# Edits to a nanobody against a thiamine-binding protein domain-containing protein from Terriglobia

Target sequence: MVLELTIIPRGRDLSISSDIAGLVKIIEASGLDYRMTAFGTLVEGTWDQLMSLAKECHFEVRKKSERVLTMMRLDDYGERTGEIEGAVSRVEQKLGRAVKK

Starting nanobody (both chains numbered sequentially): QVQLQESGGGLVQAGGSLRLSCAASGHTSGIYLIGWFRQAPGKEREFVGAINWLVGKTSYADSVKDRFTISRDNAKNTVYLEMNNLKPEDTAVYYCAAPSEALGESDDIEDYDYWGQGTQVTVSS

Predicted starting complex, target first:
């Protein structure tokens, strides 16, 4: 399944670049497949892996912010994997050419 | 702070088996890596193997590959080192360790910051 994770610090004004860098390090360390987007981070894993990762990221931001908004969107494809890259690759296969990513 | 405690060491005959435990407690935010190291008398501490406990990925030093297995019991927050076909050269103090920063994979001793007290393994010929 794929999680879209967006974490927004509220209250104190902290550098958004340093907050993002810290979260990427945690997500990389998790060993889960991920990709950054304009709206957050896509991560693929099991329910328990994704919830564990989301919790770690939320409380990491919570160390620096009095209030944190964490938004999660979960797309469950059952037993399929590789869905972060697979959707684009399936479109490219049907088109017979690369698309802008 | 992360606290690590090894247990399960002892005396075993060559060809025997032994299972070590590494109990983890304390604050471990963003830390998914537990490593095993060993130090034989008069030698440098060396990498044995590691596990990313979230995804279960393991790695091993060549000298122990196929004989040692690392696993984790998430319910107990415990990592195991299962040692089979033990040899006298496996005699050492065994340590478990964790980094202080987010890191999912490493065989480099300098990446590990929290260490247990160690457990002695002695393999008799």
């Amino acid at each position: 399944m794929v999680l879209e994770l967006t974490i927004i610090p509220r209250g104190r004004d902290l550098s958004i670049s340093s907050d993002i860098a810290g979260l990427v390090k945690i997500i990389e360390a998790s060993g889960l497949d991920y990709r950054m987007t304009a709206f957050g981070t896509l991560v693929e894993g099991t329910w328990d892996q994704l919830m564990s990762l989301a919790k770690e990221c939320h409380f990491e931001v919570r160390k620096k912010s009095e209030r944190v908004l964490t938004m999660m969107r979960l797309d469950d494809y059952g037993e399929r994997t590789g869905e972060i890259e697979g959707a684009v690759s399936r479109v490219e296969q049907k088109l017979g050419r690369a698309v802008k990513k | 702070q992360v606290q690590l405690q090894e247990s399960g060491g002892g005396l075993v005959q060559a060809g025997g088996s032994l299972r070590l435990s590494c109990a983890a407690s304390g604050h471990t935010s963003g830390i998914y890596l537990i490593g095993w190291f060993r130090q034989a008398p008069g030698k440098e501490r060396e990498f044995v193997g590691a596990i990313n406990w979230l995804v279960g990925k393991t790695s091993y030093a060549d000298s122990v590959k196929d004989r040692f297995t690392i696993s984790r019991d998430n319910a107990k927050n415990t990592v195991y080192l299962e040692m089979n076909n033990l040899k006298p050269e496996d005699t050492a103090v065994y340590y478990c360790a964790a980094p202080s920063e987010a890191l999912g994979e490493s065989d480099d001793i300098e990446d590990y910051d929290y260490w247990g007290q160690g457990t002695q393994v002695t393999v008799s010929s």

Nothing was tested in the laboratory, and all structures and effects on binding are computed predictions.

## A102S and G104N

The A102S/G104N mutant was, in summary, a predicted setback. In CDR3, A102 had packed against K25 and I26 of a target helix, whereas serine kept only K25. N104 settled against target A29, which glycine had only grazed. A hydroxyl may be a poor partner for the nonpolar I26, although the two edits were not separated. The starting design remained the template.

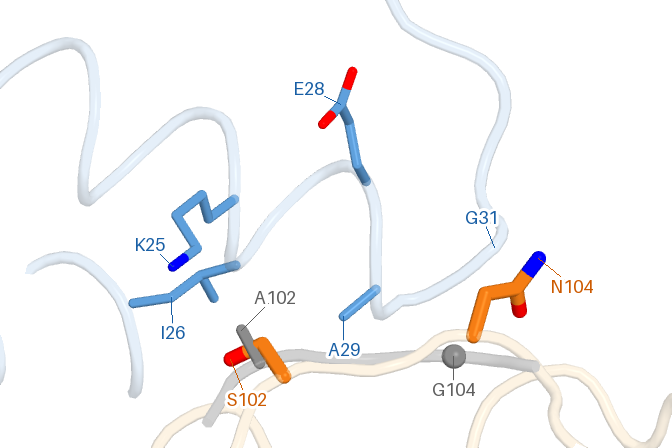
A102S and G104N near target K25, I26 and A29, with old side chains in gray, new ones in orange and target residues in blue. In every panel, a dashed line is a polar contact in that particular model; a bond that most other predictions lack is treated as absent in the text.

## S29R

The predicted outcome for S29R was essentially no change in affinity. This CDR1 serine had formed a hydrogen bond to target E56. Arginine offered a complementary charge but only brushed target E56 and E60, forming no salt bridge. The edit was not kept.

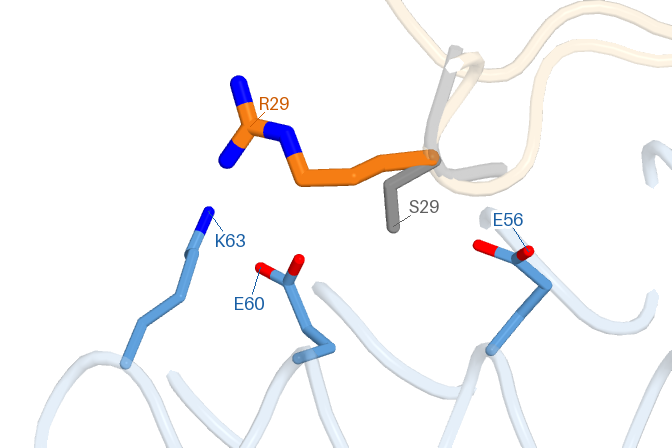
S29R with target E56, E60 and K63.

## Y32F and A102Y

For the Y32F/A102Y mutant, predicted affinity stayed about level with the template. In CDR1, F32 retained the tyrosine's packing on target A29 and S30 and added I26 and E56. Y102 stayed on target I26 and hydrogen-bonded to E56, but left K25. Binder N52, in CDR2, lost its hydrogen bond to the backbone of target S30. Gains and losses may have cancelled, and neither edit was retained.

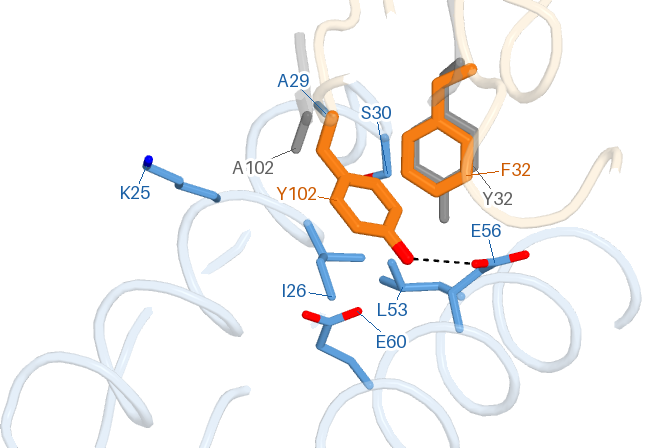
Y32F and A102Y with target K25, I26, A29, S30 and E56.

## G104S

With G104S, the target was expected to be held more weakly. Serine pressed more closely on target A29 than glycine had, but binder A102 lost its packing on target I26. The same contact had disappeared in the mutant containing N104, suggesting that a side chain here could disturb the neighboring part of CDR3. Glycine was kept.

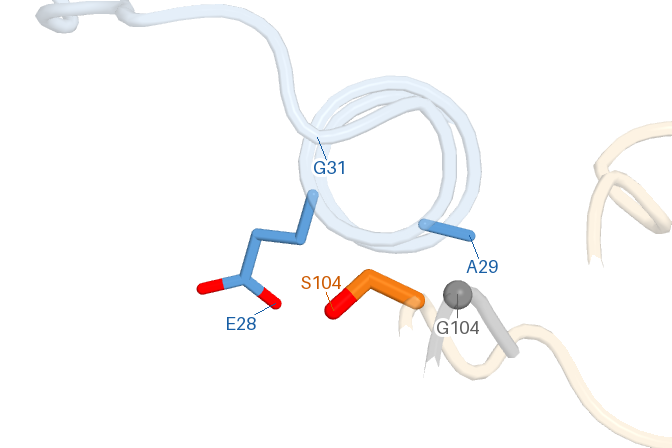
G104S with target E28, A29 and G31.

## W53R and V55I

The computed verdict on W53R with V55I was stabilizing for binding. Neither tryptophan nor arginine at CDR2 position 53 made a lasting target contact. I55, like valine before it, lay against G31 and L32 in a target loop. Its extra carbon may have fitted this nonpolar surface better, but the unchanged partners did not reveal which edit mattered. Both entered the template.

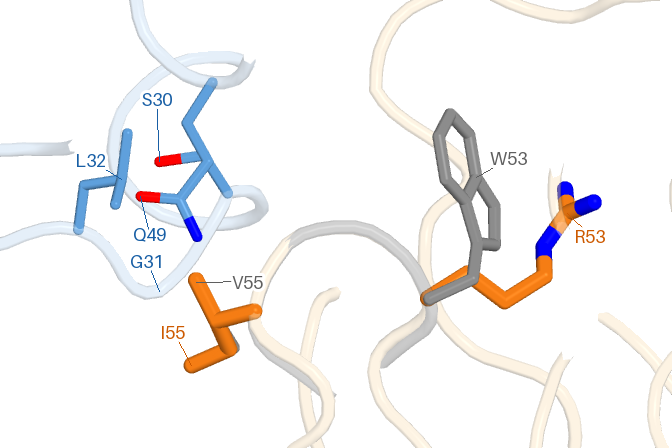
V55I and W53R with target S30, G31, L32 and Q49.

## L103V

The L103V edit was predicted to worsen binding. Leucine in CDR3 had only skimmed target A29, and valine made no persistent contact, yet the whole pose shifted. Binder Y32 traded target S30 for I26, while binder L54 gained packing on target A29 and a backbone hydrogen bond to S52. Hydrogen bonds from binder G30 to target E56 and from binder N52 to the target S30 backbone were lost, perhaps outweighing those gains. The template was unchanged.

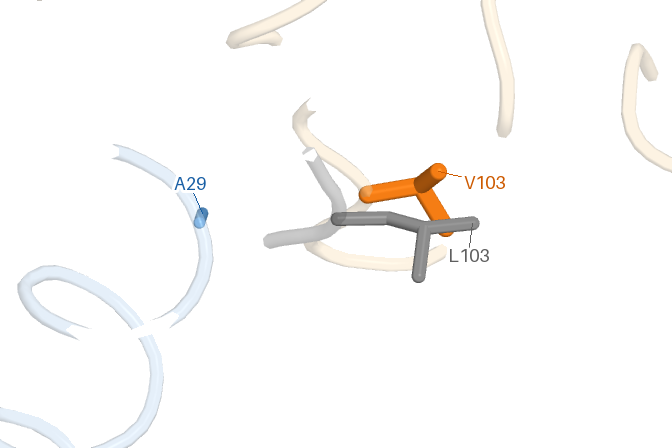
L103V beside target A29.

## G30F, Y32F, L54D and G104N

Together, G30F, Y32F, L54D and G104N amounted to a large predicted setback. No reliable pose emerged, so new contacts could not be assigned. In the template, the G30 backbone and Y32 both hydrogen-bonded to target E56. L54 packed on target S30, L32 and Q49, and its backbone bonded to Q49. Placing a charge in that leucine's site was one plausible cause among several. All four edits were discarded.

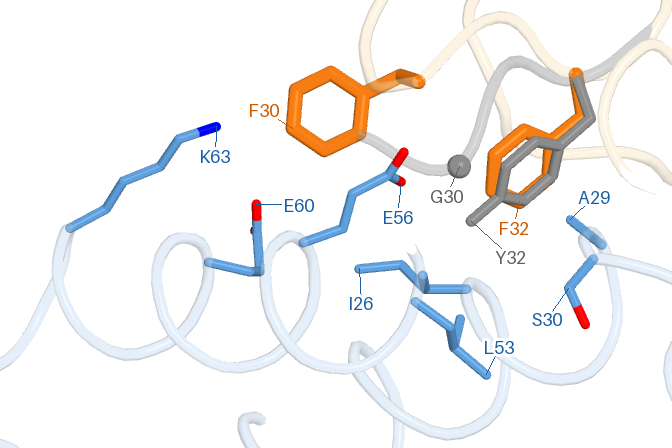
G30F and Y32F, with the mutant laid onto the template's pose, near target I26, A29, S30 and E56.

## Y32R and L103I

The predicted outcome for Y32R with L103I was a loss of affinity. R32 formed a salt bridge with target E56 but gave up the tyrosine's packing on A29, S30 and E56, and the binder G30 backbone lost its bond to E56. I103 touched target A29 as lightly as leucine had. Charge pairing apparently did not replace an aromatic face, although L103I may have contributed. Neither edit was kept.

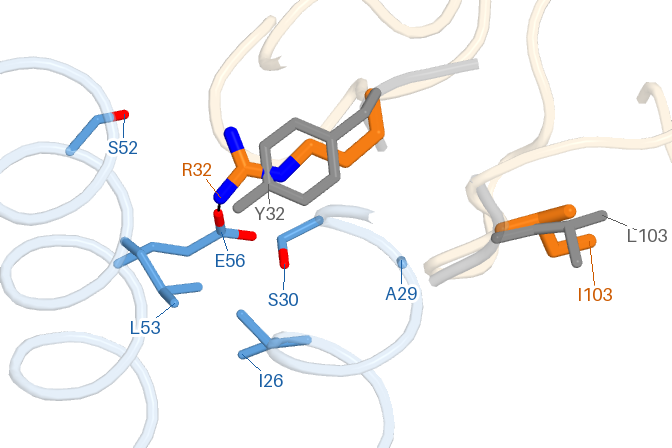
Y32R and L103I with target I26, A29, S30 and E56.

## Y32W

For the Y32W mutant, predicted affinity rose relative to the template. Tryptophan lost the tyrosine's hydrogen bond to target E56, but kept the packing on A29, S30 and E56 and extended it to I26 and L53. The larger ring thus reached nonpolar side chains on both target helices, which probably repaid the lost bond. W32 was carried forward.

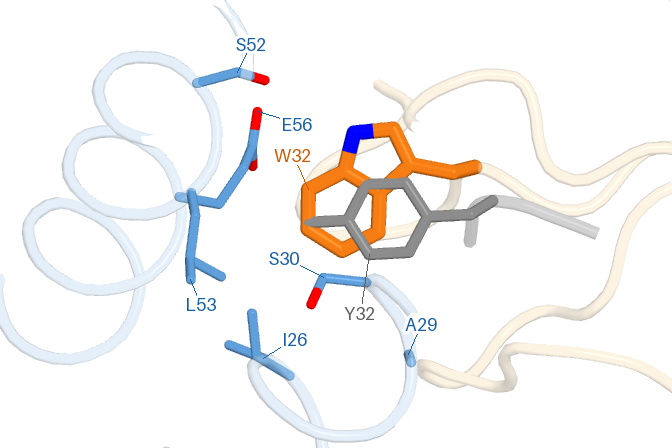
Y32W with target I26, A29, S30, L53 and E56.

## T28E, S29R, L103V and E110D

With T28E, S29R, L103V and E110D, the target was expected to be held more tightly. S29 had only grazed target E56 and K63 in this template, whereas R29 packed on E56 and F59 and formed a salt bridge with E56. Binder H27 also gained a hydrogen bond to E56. Binder E28 made glancing contact with E56, V103 remained peripheral at target A29, and position 110 made no steady contact.

The new CDR1 interactions offered a likely explanation, but no edit could be credited individually. On earlier templates, S29R alone had been neutral and L103V alone unfavorable, so context appeared to matter. All four joined the template.

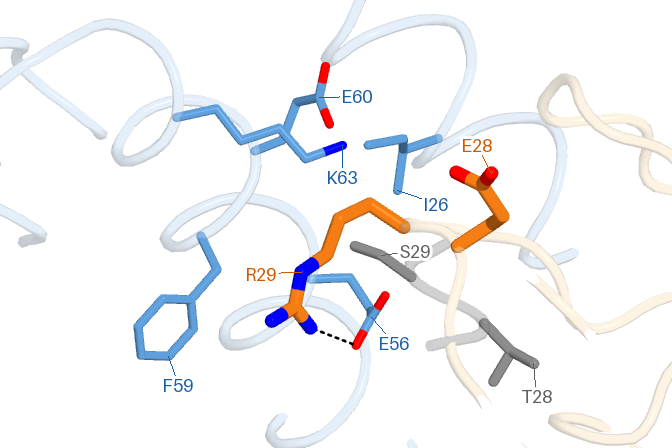
S29R and T28E with target E56, F59, E60 and K63.

## W32Q and A102I

W32Q with A102I was computed to be strongly destabilizing for binding, and the complex could not be placed with confidence. Glutamine removed the ring that had spanned target I26, A29, S30, L53 and E56, while isoleucine added branched bulk where alanine had met target K25 and I26. Loss of the ring was the likelier cause, since position 102 had earlier accommodated tyrosine. The template was retained.

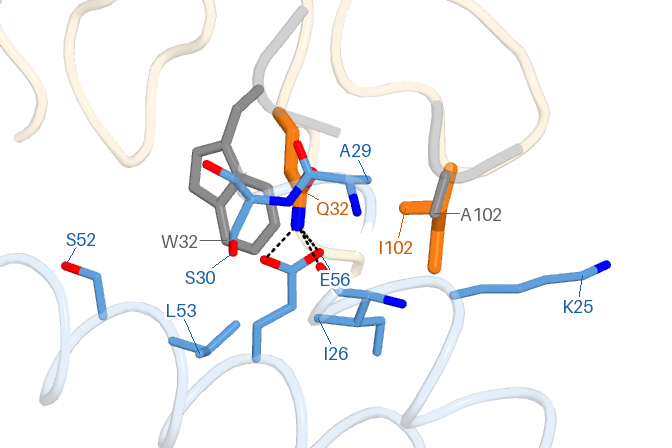
W32Q and A102I with target K25, I26, A29, L53 and E56.

## W32Y

The reversion W32Y was predicted to worsen binding greatly. Tyrosine packed only on target A29 and S30, losing I26, L53 and E56, and did not recover its former hydrogen bond. As a single edit, it supported the inference that tryptophan's reach across both helices was central to this interface. W32 stayed.

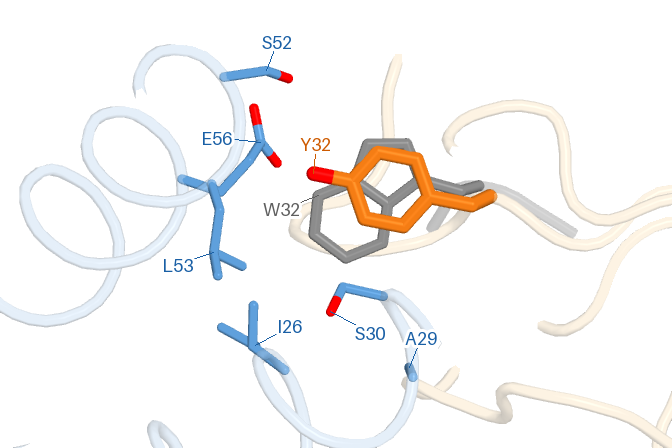
W32Y with target I26, A29, S30, L53 and E56.

## G30Y and G104F

The G30Y/G104F mutant was, overall, a major predicted setback. Y30 kept the backbone bond to target E56, and F104 spread over target A29, S30 and G31. Binder R29 gained a salt bridge with target E60 but came close to the like charge of K63. Hydrogen bonds from binder H27 to target E56 and from binder N52 to the target S30 backbone disappeared. Two rings in place of glycines may have displaced the loops, and both edits were dropped.

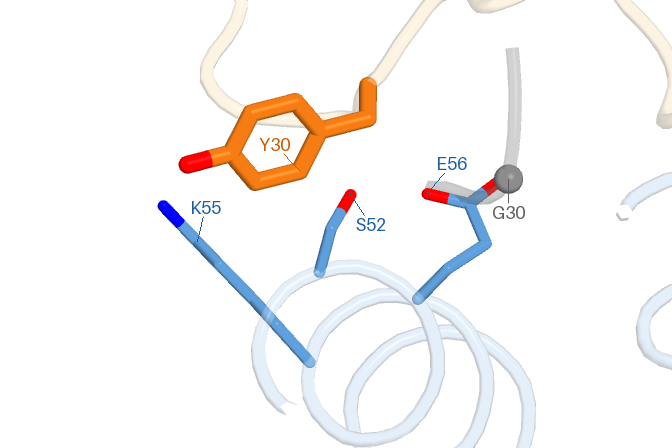
G30Y, with the old binder laid onto the new pose, near target S52, K55 and E56.

## E28T and A102S

The predicted outcome for E28T with A102S was reduced affinity. T28 made no stable target contact, and S102 kept target I26 but lost K25. Both the hydrogen bond from binder H27 and the salt bridge from binder R29 to target E56 were lost. Binder E28 may therefore have helped to arrange CDR1 despite its marginal contact, though A102S confounded this reading. The template stood.

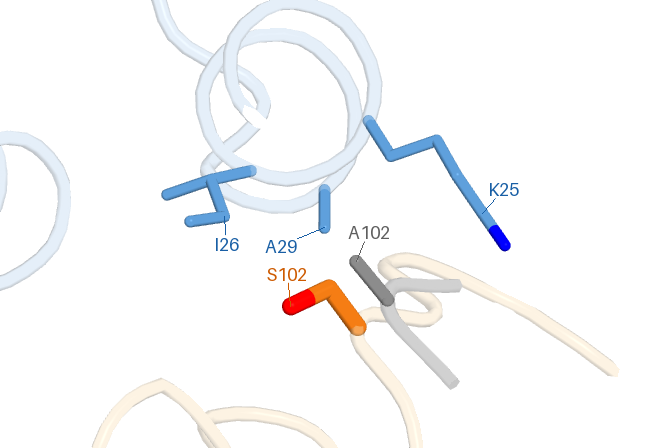
A102S with target K25, I26 and A29.

## G30M and L54N

For the G30M/L54N mutant, predicted affinity fell sharply. The backbone bonds from binder positions 30 and 54 to target E56 and Q49, respectively, survived. N54, however, exchanged leucine's packing on target S30, L32 and Q49 for a hydrogen bond to the S30 backbone, which binder N52 no longer bonded. Binder H27 also lost target E56, and R29 lost target F59. Reduced nonpolar contact and a disturbed CDR1 could both have contributed. Neither edit was adopted.

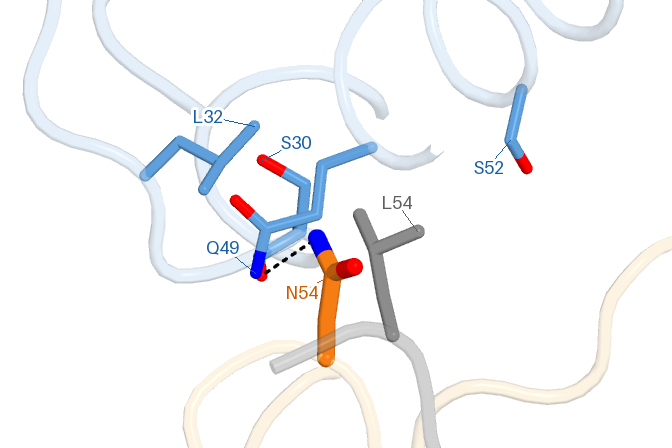
L54N with target S30, L32, Q49 and S52.

## E28F, R29I, G30A and G104D

With E28F, R29I, G30A and G104D, the target was expected to be held far more weakly, and no dependable pose was obtained. Three consecutive CDR1 residues facing the acidic target E56 had received nonpolar side chains, removing the arginine that supplied the salt bridge. G104D added a charge beside target A29. Their separate effects were unresolved, and the template was kept.

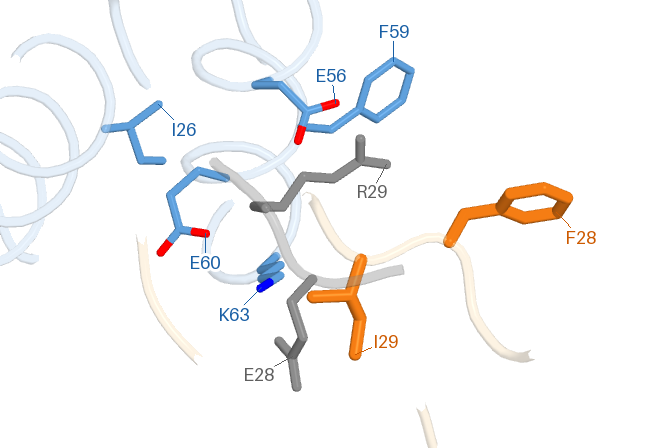
R29I and E28F, with the mutant laid onto the template's pose, near target E56, F59, E60 and K63.

## V103I and G104K

The computed verdict on V103I with G104K was roughly neutral for binding. I103, like valine, only skimmed target A29. K104 packed on target A29 and G31, perhaps offsetting the loss of the bond from binder N52 to the target S30 backbone. Position 104 could thus accept a long, flexible side chain in this context, but the edits were not carried forward.

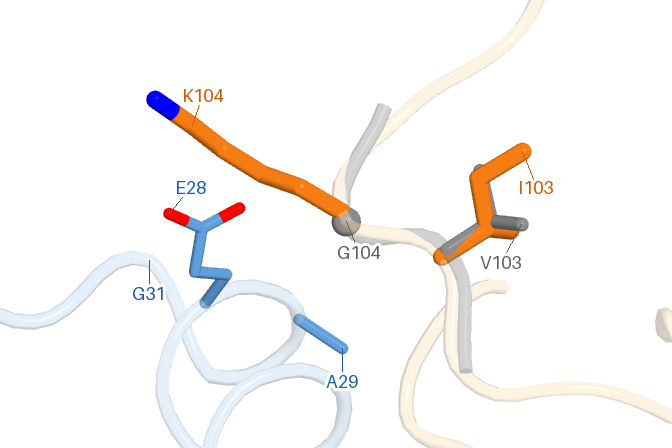
G104K and V103I with target E28, A29 and G31.

## R29K, W32Y, V103L and G104S

The combination of R29K, W32Y, V103L and G104S was predicted to worsen binding greatly. Lysine kept the positive charge but lost arginine's salt bridge and packing, merely brushing target E56, E60 and K63. Y32 again covered only target A29 and S30. L103 and S104 made faint contacts around target A29, and binder A102 moved from target I26 to A29. W32Y alone had caused a large drop, so the share of the other edits was uncertain. None was kept.

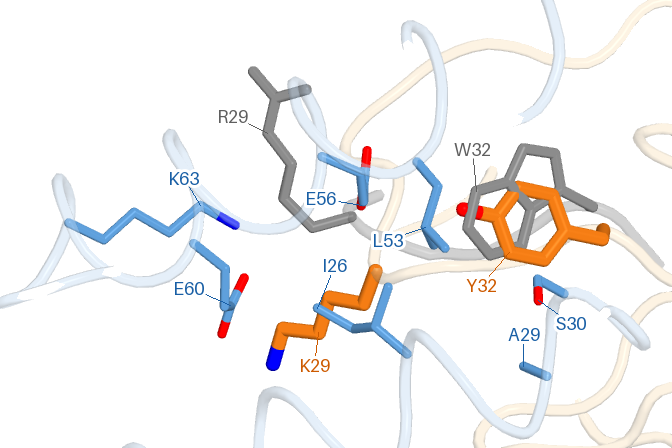
W32Y and R29K with target I26, A29, S30, L53, E56 and E60.

## Final design and preferences of the target

The best design carried T28E, S29R, Y32W, W53R, V55I, L103V and E110D. It was predicted to bind far better than the starting nanobody, with a confidently modelled interface.

Final sequence: QVQLQESGGGLVQAGGSLRLSCAASGHERGIWLIGWFRQAPGKEREFVGAINRLIGKTSYADSVKDRFTISRDNAKNTVYLEMNNLKPEDTAVYYCAAPSEAVGESDDIDDYDYWGQGTQVTVSS

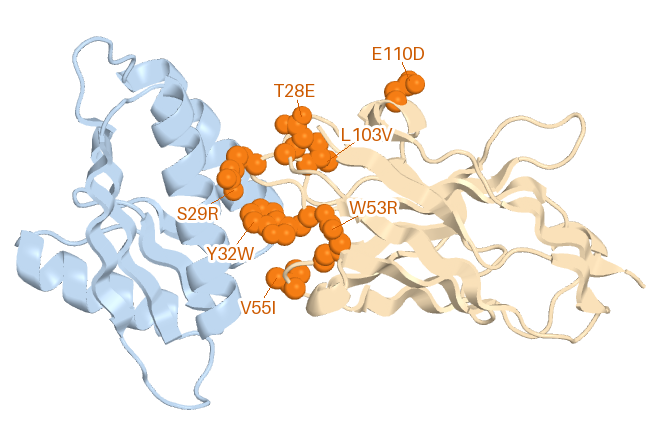
The final complex, with the target in pale blue, the binder in pale orange and side chains differing from the start as orange spheres.

The predictions favored, most clearly, a large aromatic side chain at binder position 32, with tryptophan spanning target I26, A29, S30, L53 and E56. Target E56 was the polar focus, engaged by binder H27, R29 and the G30 backbone. Arginine at position 29 also packed on target F59, but formed these contacts only in designs that included other edits, among them T28E.

In CDR2, the favored design placed the aliphatic L54 and I55 around target L32, with N52 bonded to the backbone of target A29 and S30. In CDR3, the small, nonpolar A102 covered target K25 and I26.

The predictions argued against a smaller or polar residue at binder position 32 and against serine at 104. They also disfavored replacing G30, polar residues at 54 and serine at 102, although those changes were seen only in combinations. Added contacts at position 104 never improved predicted binding, and were often accompanied by the loss of packing or hydrogen bonds elsewhere.